Scientist: What surface does this nanobody cover on its target, a bacterial DUF86 domain-containing protein?

The target is: MRKDDLVRLRHMLDAAREAIGFVQCKRREDLDRDRLLVLGLVKAVEIIGEAAYQTSEEMRRQVPEIPWEDIIGMRHRLVHAYFDINLDILWNTIQEDLPPLVSTLERVLRKEQDH

The starting binder is: EVQLLESGGGEVQPGGSLRLSCAASGFILRDNGMSWYRQAPGKQREWVSYISILGNAKYAESVKGRFTISRDNAKNTLYLQMSSLRAEDTAVYYCAKKIPGARSTTSPESIDVWGQGTLVTVKP

Predicted complex (target, then binder):
Amino acid sequence: MRKDDLVRLRHMLDAAREAIGFVQCKRREDLDRDRLLVLGLVKAVEIIGEAAYQTSEEMRRQVPEIPWEDIIGMRHRLVHAYFDINLDILWNTIQEDLPPLVSTLERVLRKEQDH
Amino acid sequence: EVQLLESGGGEVQPGGSLRLSCAASGFILRDNGMSWYRQAPGKQREWVSYISILGNAKYAESVKGRFTISRDNAKNTLYLQMSSLRAEDTAVYYCAKKIPGARSTTSPESIDVWGQGTLVTVKP
């Protein structure tokens, strides 16, 4: 396991956990009224996508259950322009896709710790 | 107009396989959570499978290991690959689009667009 890849997996995990925390006790409608929250969530997604982009193909093959290409491409689908963010995609991604990503990253990082 | 059109149903022997297709029009399939449901004669419509925006799949326990949900984003098409089919899989199968922002991924109340359905018959 490359040391650079472990750092990138850690960055993905930390940003995913942060985004999940930001929406704790929130509803989809809160995104319509809280632009600071939206920008924070978009930034977290961008961090996840950039770290995924920099992760080696060797690591990606070792963890194929992570949807690498969809994660990398997601920021472009969320943001058509600086002020034109697709809030439904943003919300559904955080609610449905970040928790499984966290679980997978936790397992991978624990295995490397035990080696 | 938002539409879902299923195809690929038919009659098969027990243990056989089918692939269902669902052509989506009027919206971008990959930007939405998508499901398959089924309704057997005289029964309530039941959830079969779900695929999230990032491609994470969920399955009803009764079909886990036998069915695979997938999608082809270039063709804007959802699929359900069914294998090891059993008589209890006989039903009309529906493609479904989740309401944006809805919390449940398995409840029919979270669906805003239903397809017309395609019949799958597994001989007894």

Colleague: A mostly helical patch, where the target's acidic D70, D88, E96 and D97 lie alongside basic R77 and hydrophobic M74 and I89. Numbering runs sequentially along each chain, not by an antibody scheme. All structures and outcomes here are computed, with no assay behind them.

Scientist: How does the first step, binder mutations S52P+A102Y, look for binding?

Colleague: Poor; predicted binding deteriorates sharply. S52 in CDR2 hydrogen-bonds to target D97, while A102 in CDR3 has no stable contact. Proline removes the hydroxyl and constrains the backbone, but the variant cannot be placed reliably, and neither mutation can be singled out. The start remains the working design.

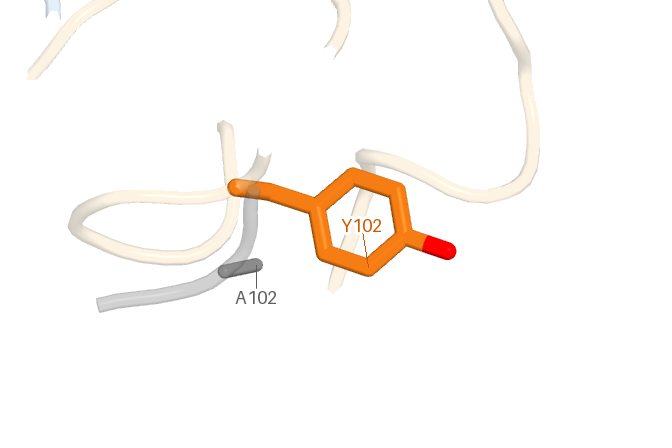
A102Y, with no target residue near enough to draw; close-ups show old side chains in gray, new ones in orange and target residues in blue. Each close-up shows one of several predicted models, with close polar atoms joined by dashes; the description keeps to bonds found in a majority of the models.

Scientist: Should I worry that D31L might wreck binding?

Colleague: Yes, binding is predicted to worsen greatly. D31 in CDR1 forms a salt bridge with target R77 and rests against target I89. Leucine cannot pair charges, which may be why no dependable pose emerges.

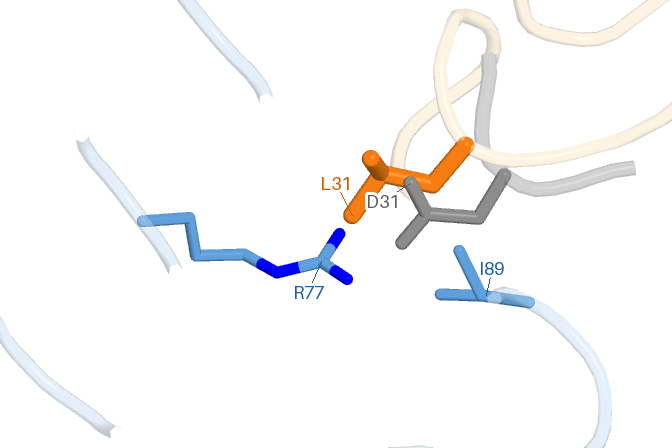
D31L with target R77 and I89.

Scientist: True or false: with S104I, the binder binds less well than the working design.

Colleague: True, as modelled. This CDR3 position makes no lasting target contact before or after, so the contacts don't explain the drop.

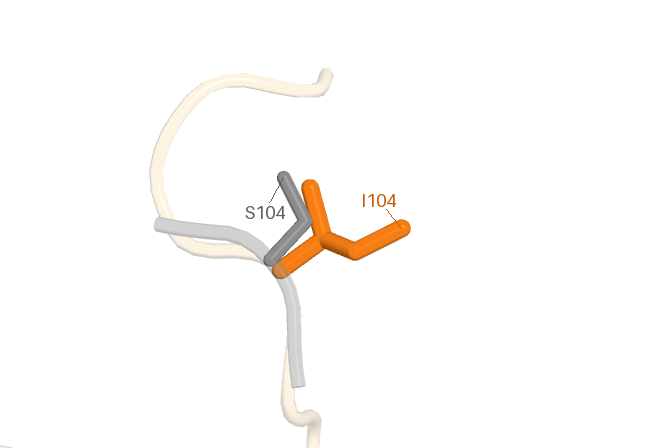
S104I, with no target residue close enough to show.

Scientist: Would R30G+T105H be a step backward?

Colleague: Yes, predicted binding worsens. R30 in CDR1 lies against target R77 despite their like charges, and glycine only grazes it. In CDR3, histidine gives up T105's contact with target E96. Either loss could matter, as could glycine's flexibility.

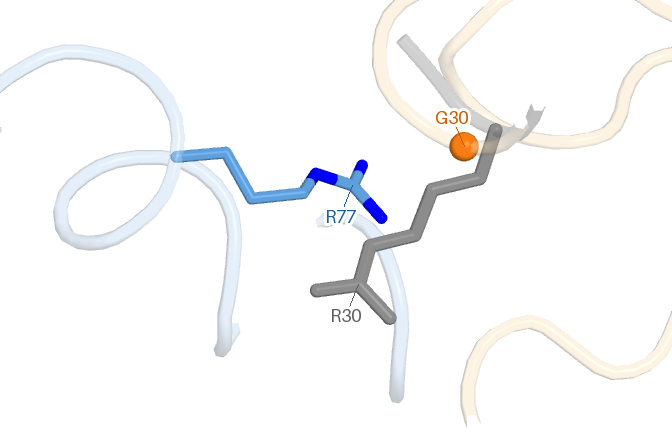
R30G with target R77.

Scientist: Is S52F expected to keep, gain or lose binding?

Colleague: Likely to lose a great deal, with no convincing pose left. Phenylalanine cannot replace serine's hydrogen bond to target D97 and may crowd it, suggesting this position needs something small and polar.

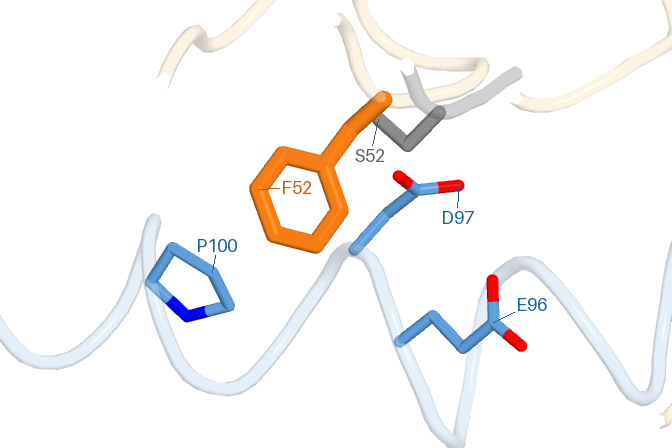
S52F with target E96, D97 and P100.

Scientist: Does L54H+K98Y improve affinity?

Colleague: No, predicted affinity drops steeply. L54 in CDR2 nestles among target D70, M74, T93 and D97, and K98 in CDR3 pairs with target E96. The mutations make the first more polar and the second neutral, but without a trustworthy pose their effects are unclear.

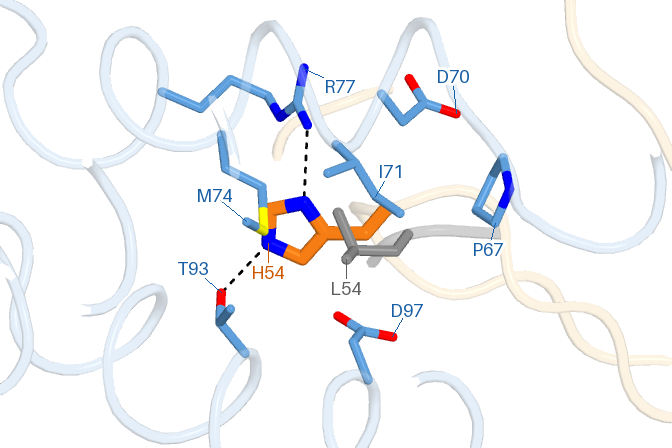
L54H with target residues including D70, M74, T93 and D97.

Scientist: How does I53L look?

Colleague: Unremarkable, with predicted binding about unchanged. Leucine keeps this CDR2 residue's hydrophobic contact with target I89 and also reaches target N92, to no evident benefit. The working design keeps isoleucine.

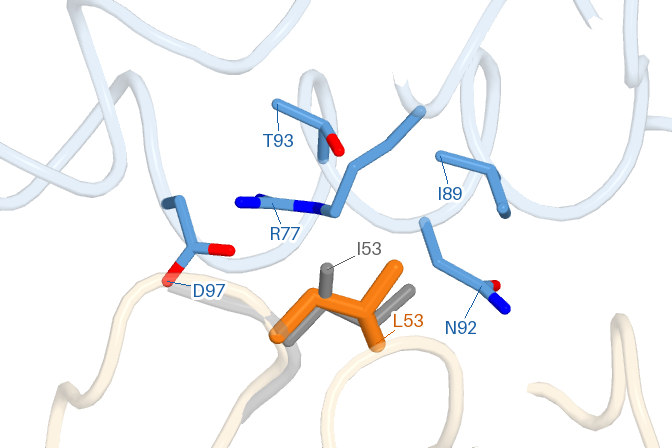
I53L with target residues including I89 and N92.

Scientist: I'm worried E109A might ruin binding. Should I be?

Colleague: No, it seems to leave predicted binding alone. Neither side chain at this CDR3 position holds a target contact. Binder I53 gains a backbone hydrogen bond to target R77, but the mutation is not kept.

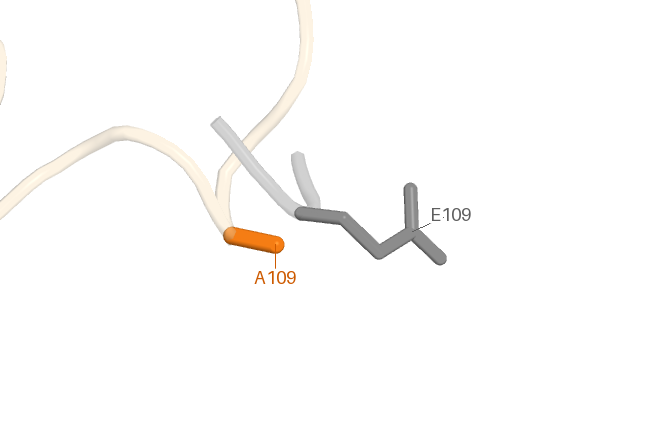
E109A, with no target residue within drawing range.

Scientist: True or false: G101A weakens binding.

Colleague: False; it is predicted to bind better and becomes the working design. This CDR3 glycine only brushes target R28, W91 and N92, whereas alanine settles against R28. Neighbouring binder P100 gains a backbone hydrogen bond to target N92, so the methyl group may also steady the loop.

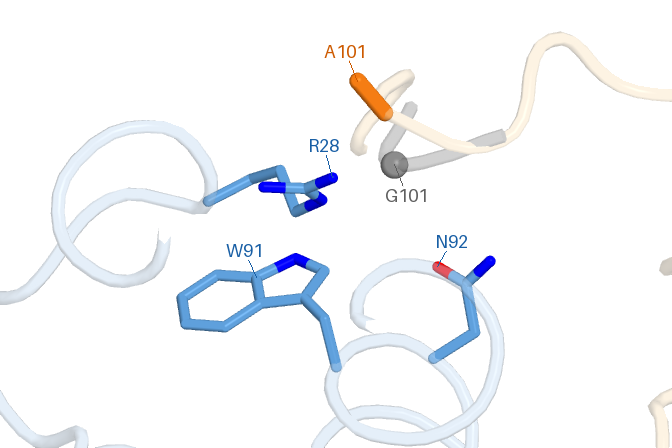
G101A with target R28, W91 and N92.

Scientist: Would Y50R+R103Y set that design back?

Colleague: Yes, modelled binding worsens severely. Y50 in CDR2 leans on and hydrogen-bonds to target E96, which arginine hardly reaches despite its complementary charge. CDR3 position 103, previously without a stable contact, merely skims target K26, R27 and W91, and binder R30 loses its packing against target R77. Losing Y50 is a plausible cause, though not isolated.

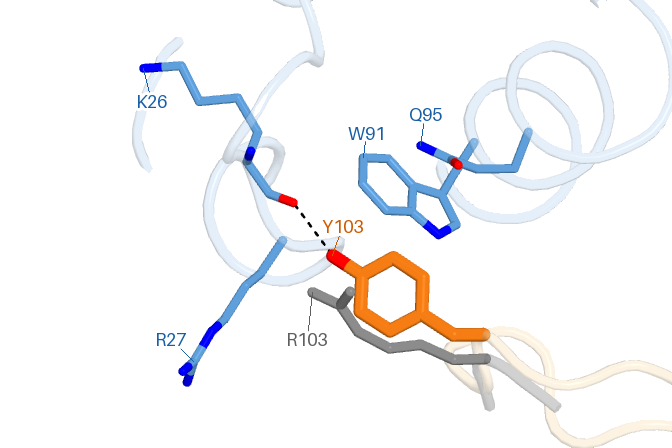
R103Y with target K26, R27, W91 and Q95.

Scientist: Should R30T+A101K keep, gain or lose binding?

Colleague: It is expected to gain, and both mutations join the working design. Threonine retains position 30's backbone hydrogen bond to target R77 while removing a positive charge beside it. K101 forms a salt bridge with target D88, although it sits near positive target R28, and binder K98 loses its bridge to target E96. Better charge matching at either mutated position could explain the gain.

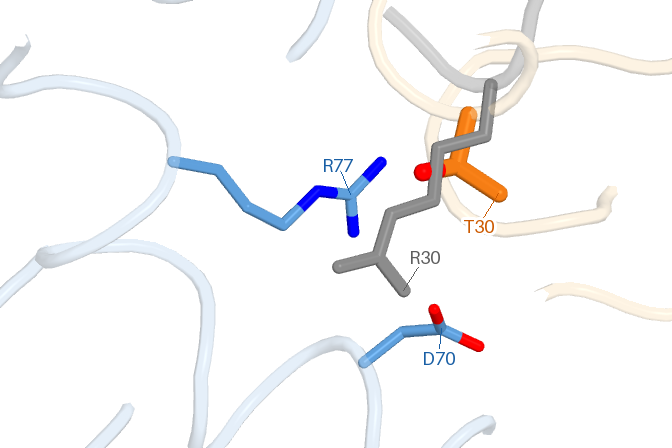
R30T with target D70 and R77.

Scientist: Does D31Y raise affinity?

Colleague: No, computed affinity drops. Tyrosine lies against target R77, H80 and I89, but the salt bridge to R77 goes, as does binder T30's backbone bond there. Extra packing apparently cannot compensate.

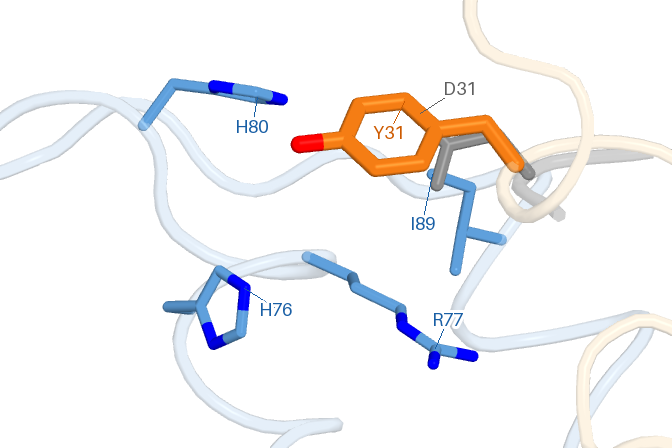
D31Y with target H76, R77, H80 and I89.

Scientist: How does R103W look for binding?

Colleague: Very poor in the prediction. R103 sits near target R27, a like charge. Tryptophan instead lodges among target residues including I71, M74, T93 and L98, and the pose shifts. Binder T30 and I53 lose their backbone bonds to target R77, and binder N56 leaves target P100. The ring may be competing for the patch binder L54 occupies.

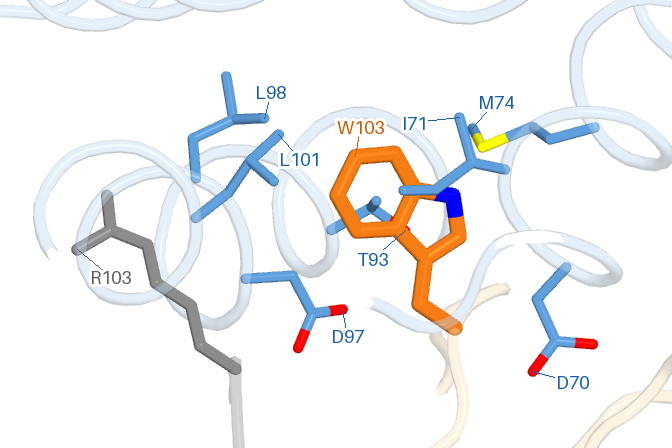
R103W, with the old binder laid onto the new pose, and target residues including I71, M74, T93 and L98.

Scientist: Is there reason to fear L54Y?

Colleague: Yes, binding is predicted to worsen greatly. Tyrosine keeps leucine's contacts and adds target P67 and I71, yet binder K101 loses its bridge to target D88. Perhaps the larger ring disturbs how the binder sits.

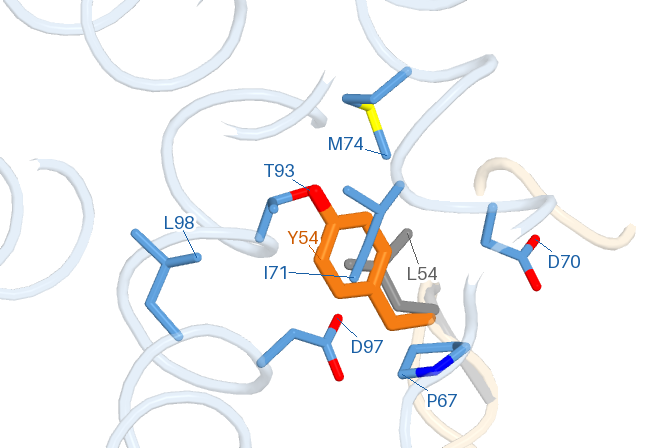
L54Y with target residues including P67, I71 and M74.

Scientist: True or false: L54M+T105L binds less well than the working design.

Colleague: True, far less well as modelled. Methionine trades target D70 for I71, position 105 scarcely meets target E96 either way, and binder N56 loses target P100. Leucine's branched shape may fit position 54 best, but the paired mutation leaves that uncertain.

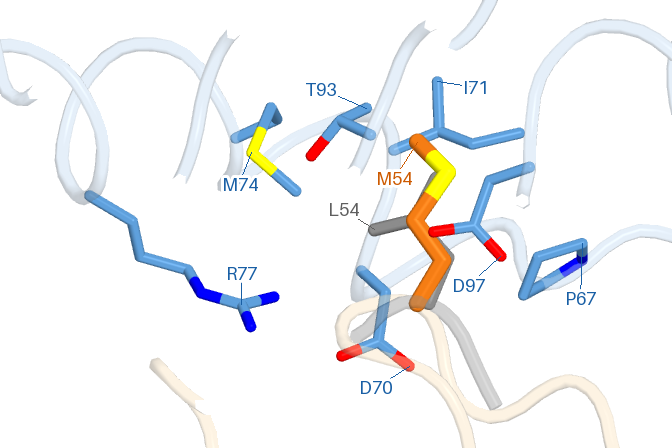
L54M with target residues including D70, I71 and M74.

Scientist: Would D31I+K98N be a step backward?

Colleague: Yes, a large one for predicted binding, with no reliable placement. Isoleucine removes the charge that pairs with target R77, while K98 by now only grazes target N92 and E96. That points toward position 31 without clearing K98N.

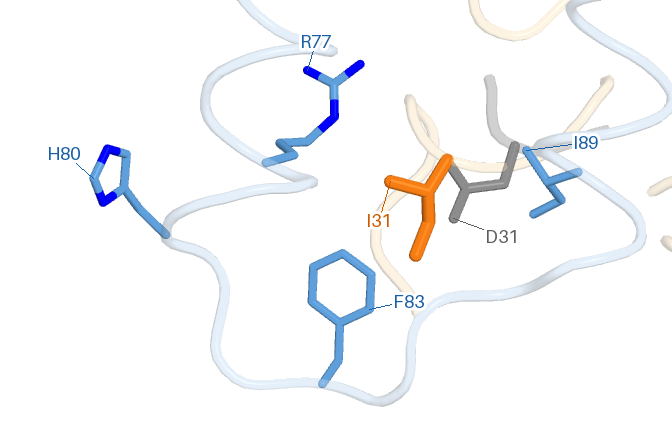
D31I with target R77, H80, F83 and I89.

Scientist: Is D31S+R103Y expected to keep, gain or lose binding?

Colleague: It is expected to lose heavily. Serine still touches target I89 but forfeits the bridge to target R77, and tyrosine, replacing the arginine near target R27, only brushes target R28 and W91. Binder K98 regains its bridge to target E96, while binder N56 loses target P100. The missing aspartate is again a suspect, though R103Y may contribute.

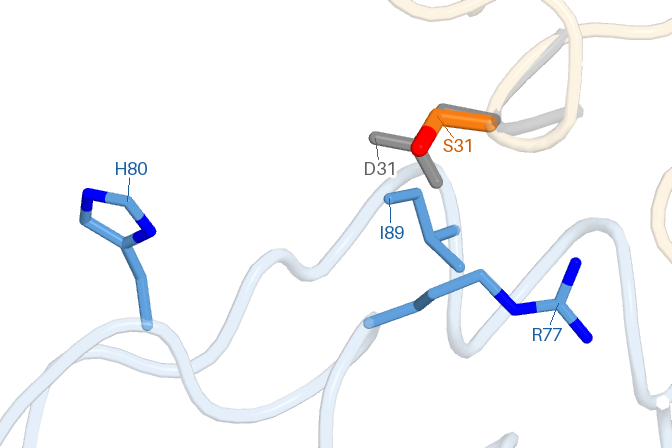
D31S with target R77, H80 and I89.

Scientist: Which design comes out best overall?

Colleague: The one carrying R30T+G101K, reached through G101A, which is predicted to bind far better than the start, with a confidently modelled interface.

Its sequence is: EVQLLESGGGEVQPGGSLRLSCAASGFILTDNGMSWYRQAPGKQREWVSYISILGNAKYAESVKGRFTISRDNAKNTLYLQMSSLRAEDTAVYYCAKKIPKARSTTSPESIDVWGQGTLVTVKP

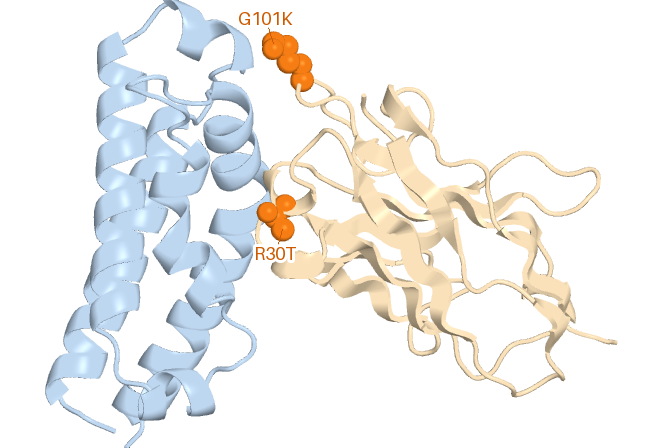
The final complex, with the target pale blue, the binder pale orange and side chains that differ from the start as orange spheres.

Scientist: So what does this target want from a binder?

Colleague: The predictions favor aspartate at binder position 31, facing target R77; every variant replacing it fares worse. Backbone bonds from binder T30 and I53 hold that same arginine. In CDR2, they favor Y50 hydrogen-bonding to target E96, small polar S52 and N56 bonding to target D97, isoleucine or leucine at 53 against target I89, and leucine at 54 against target M74 and T93. Framework R71 on the binder pairs with target D70.

In CDR3, binder P100 meets target D88 and N92. At 101, alanine is favored over glycine, and lysine reaching target D88 does better still when accompanied by neutral threonine at 30.

They argue against bulk at 52, replacing L54, and adding large hydrophobic groups at 103 or 104. Extra contacts alone do not predict better binding here: the favored designs preserve the fit of CDR2 and match charges around it.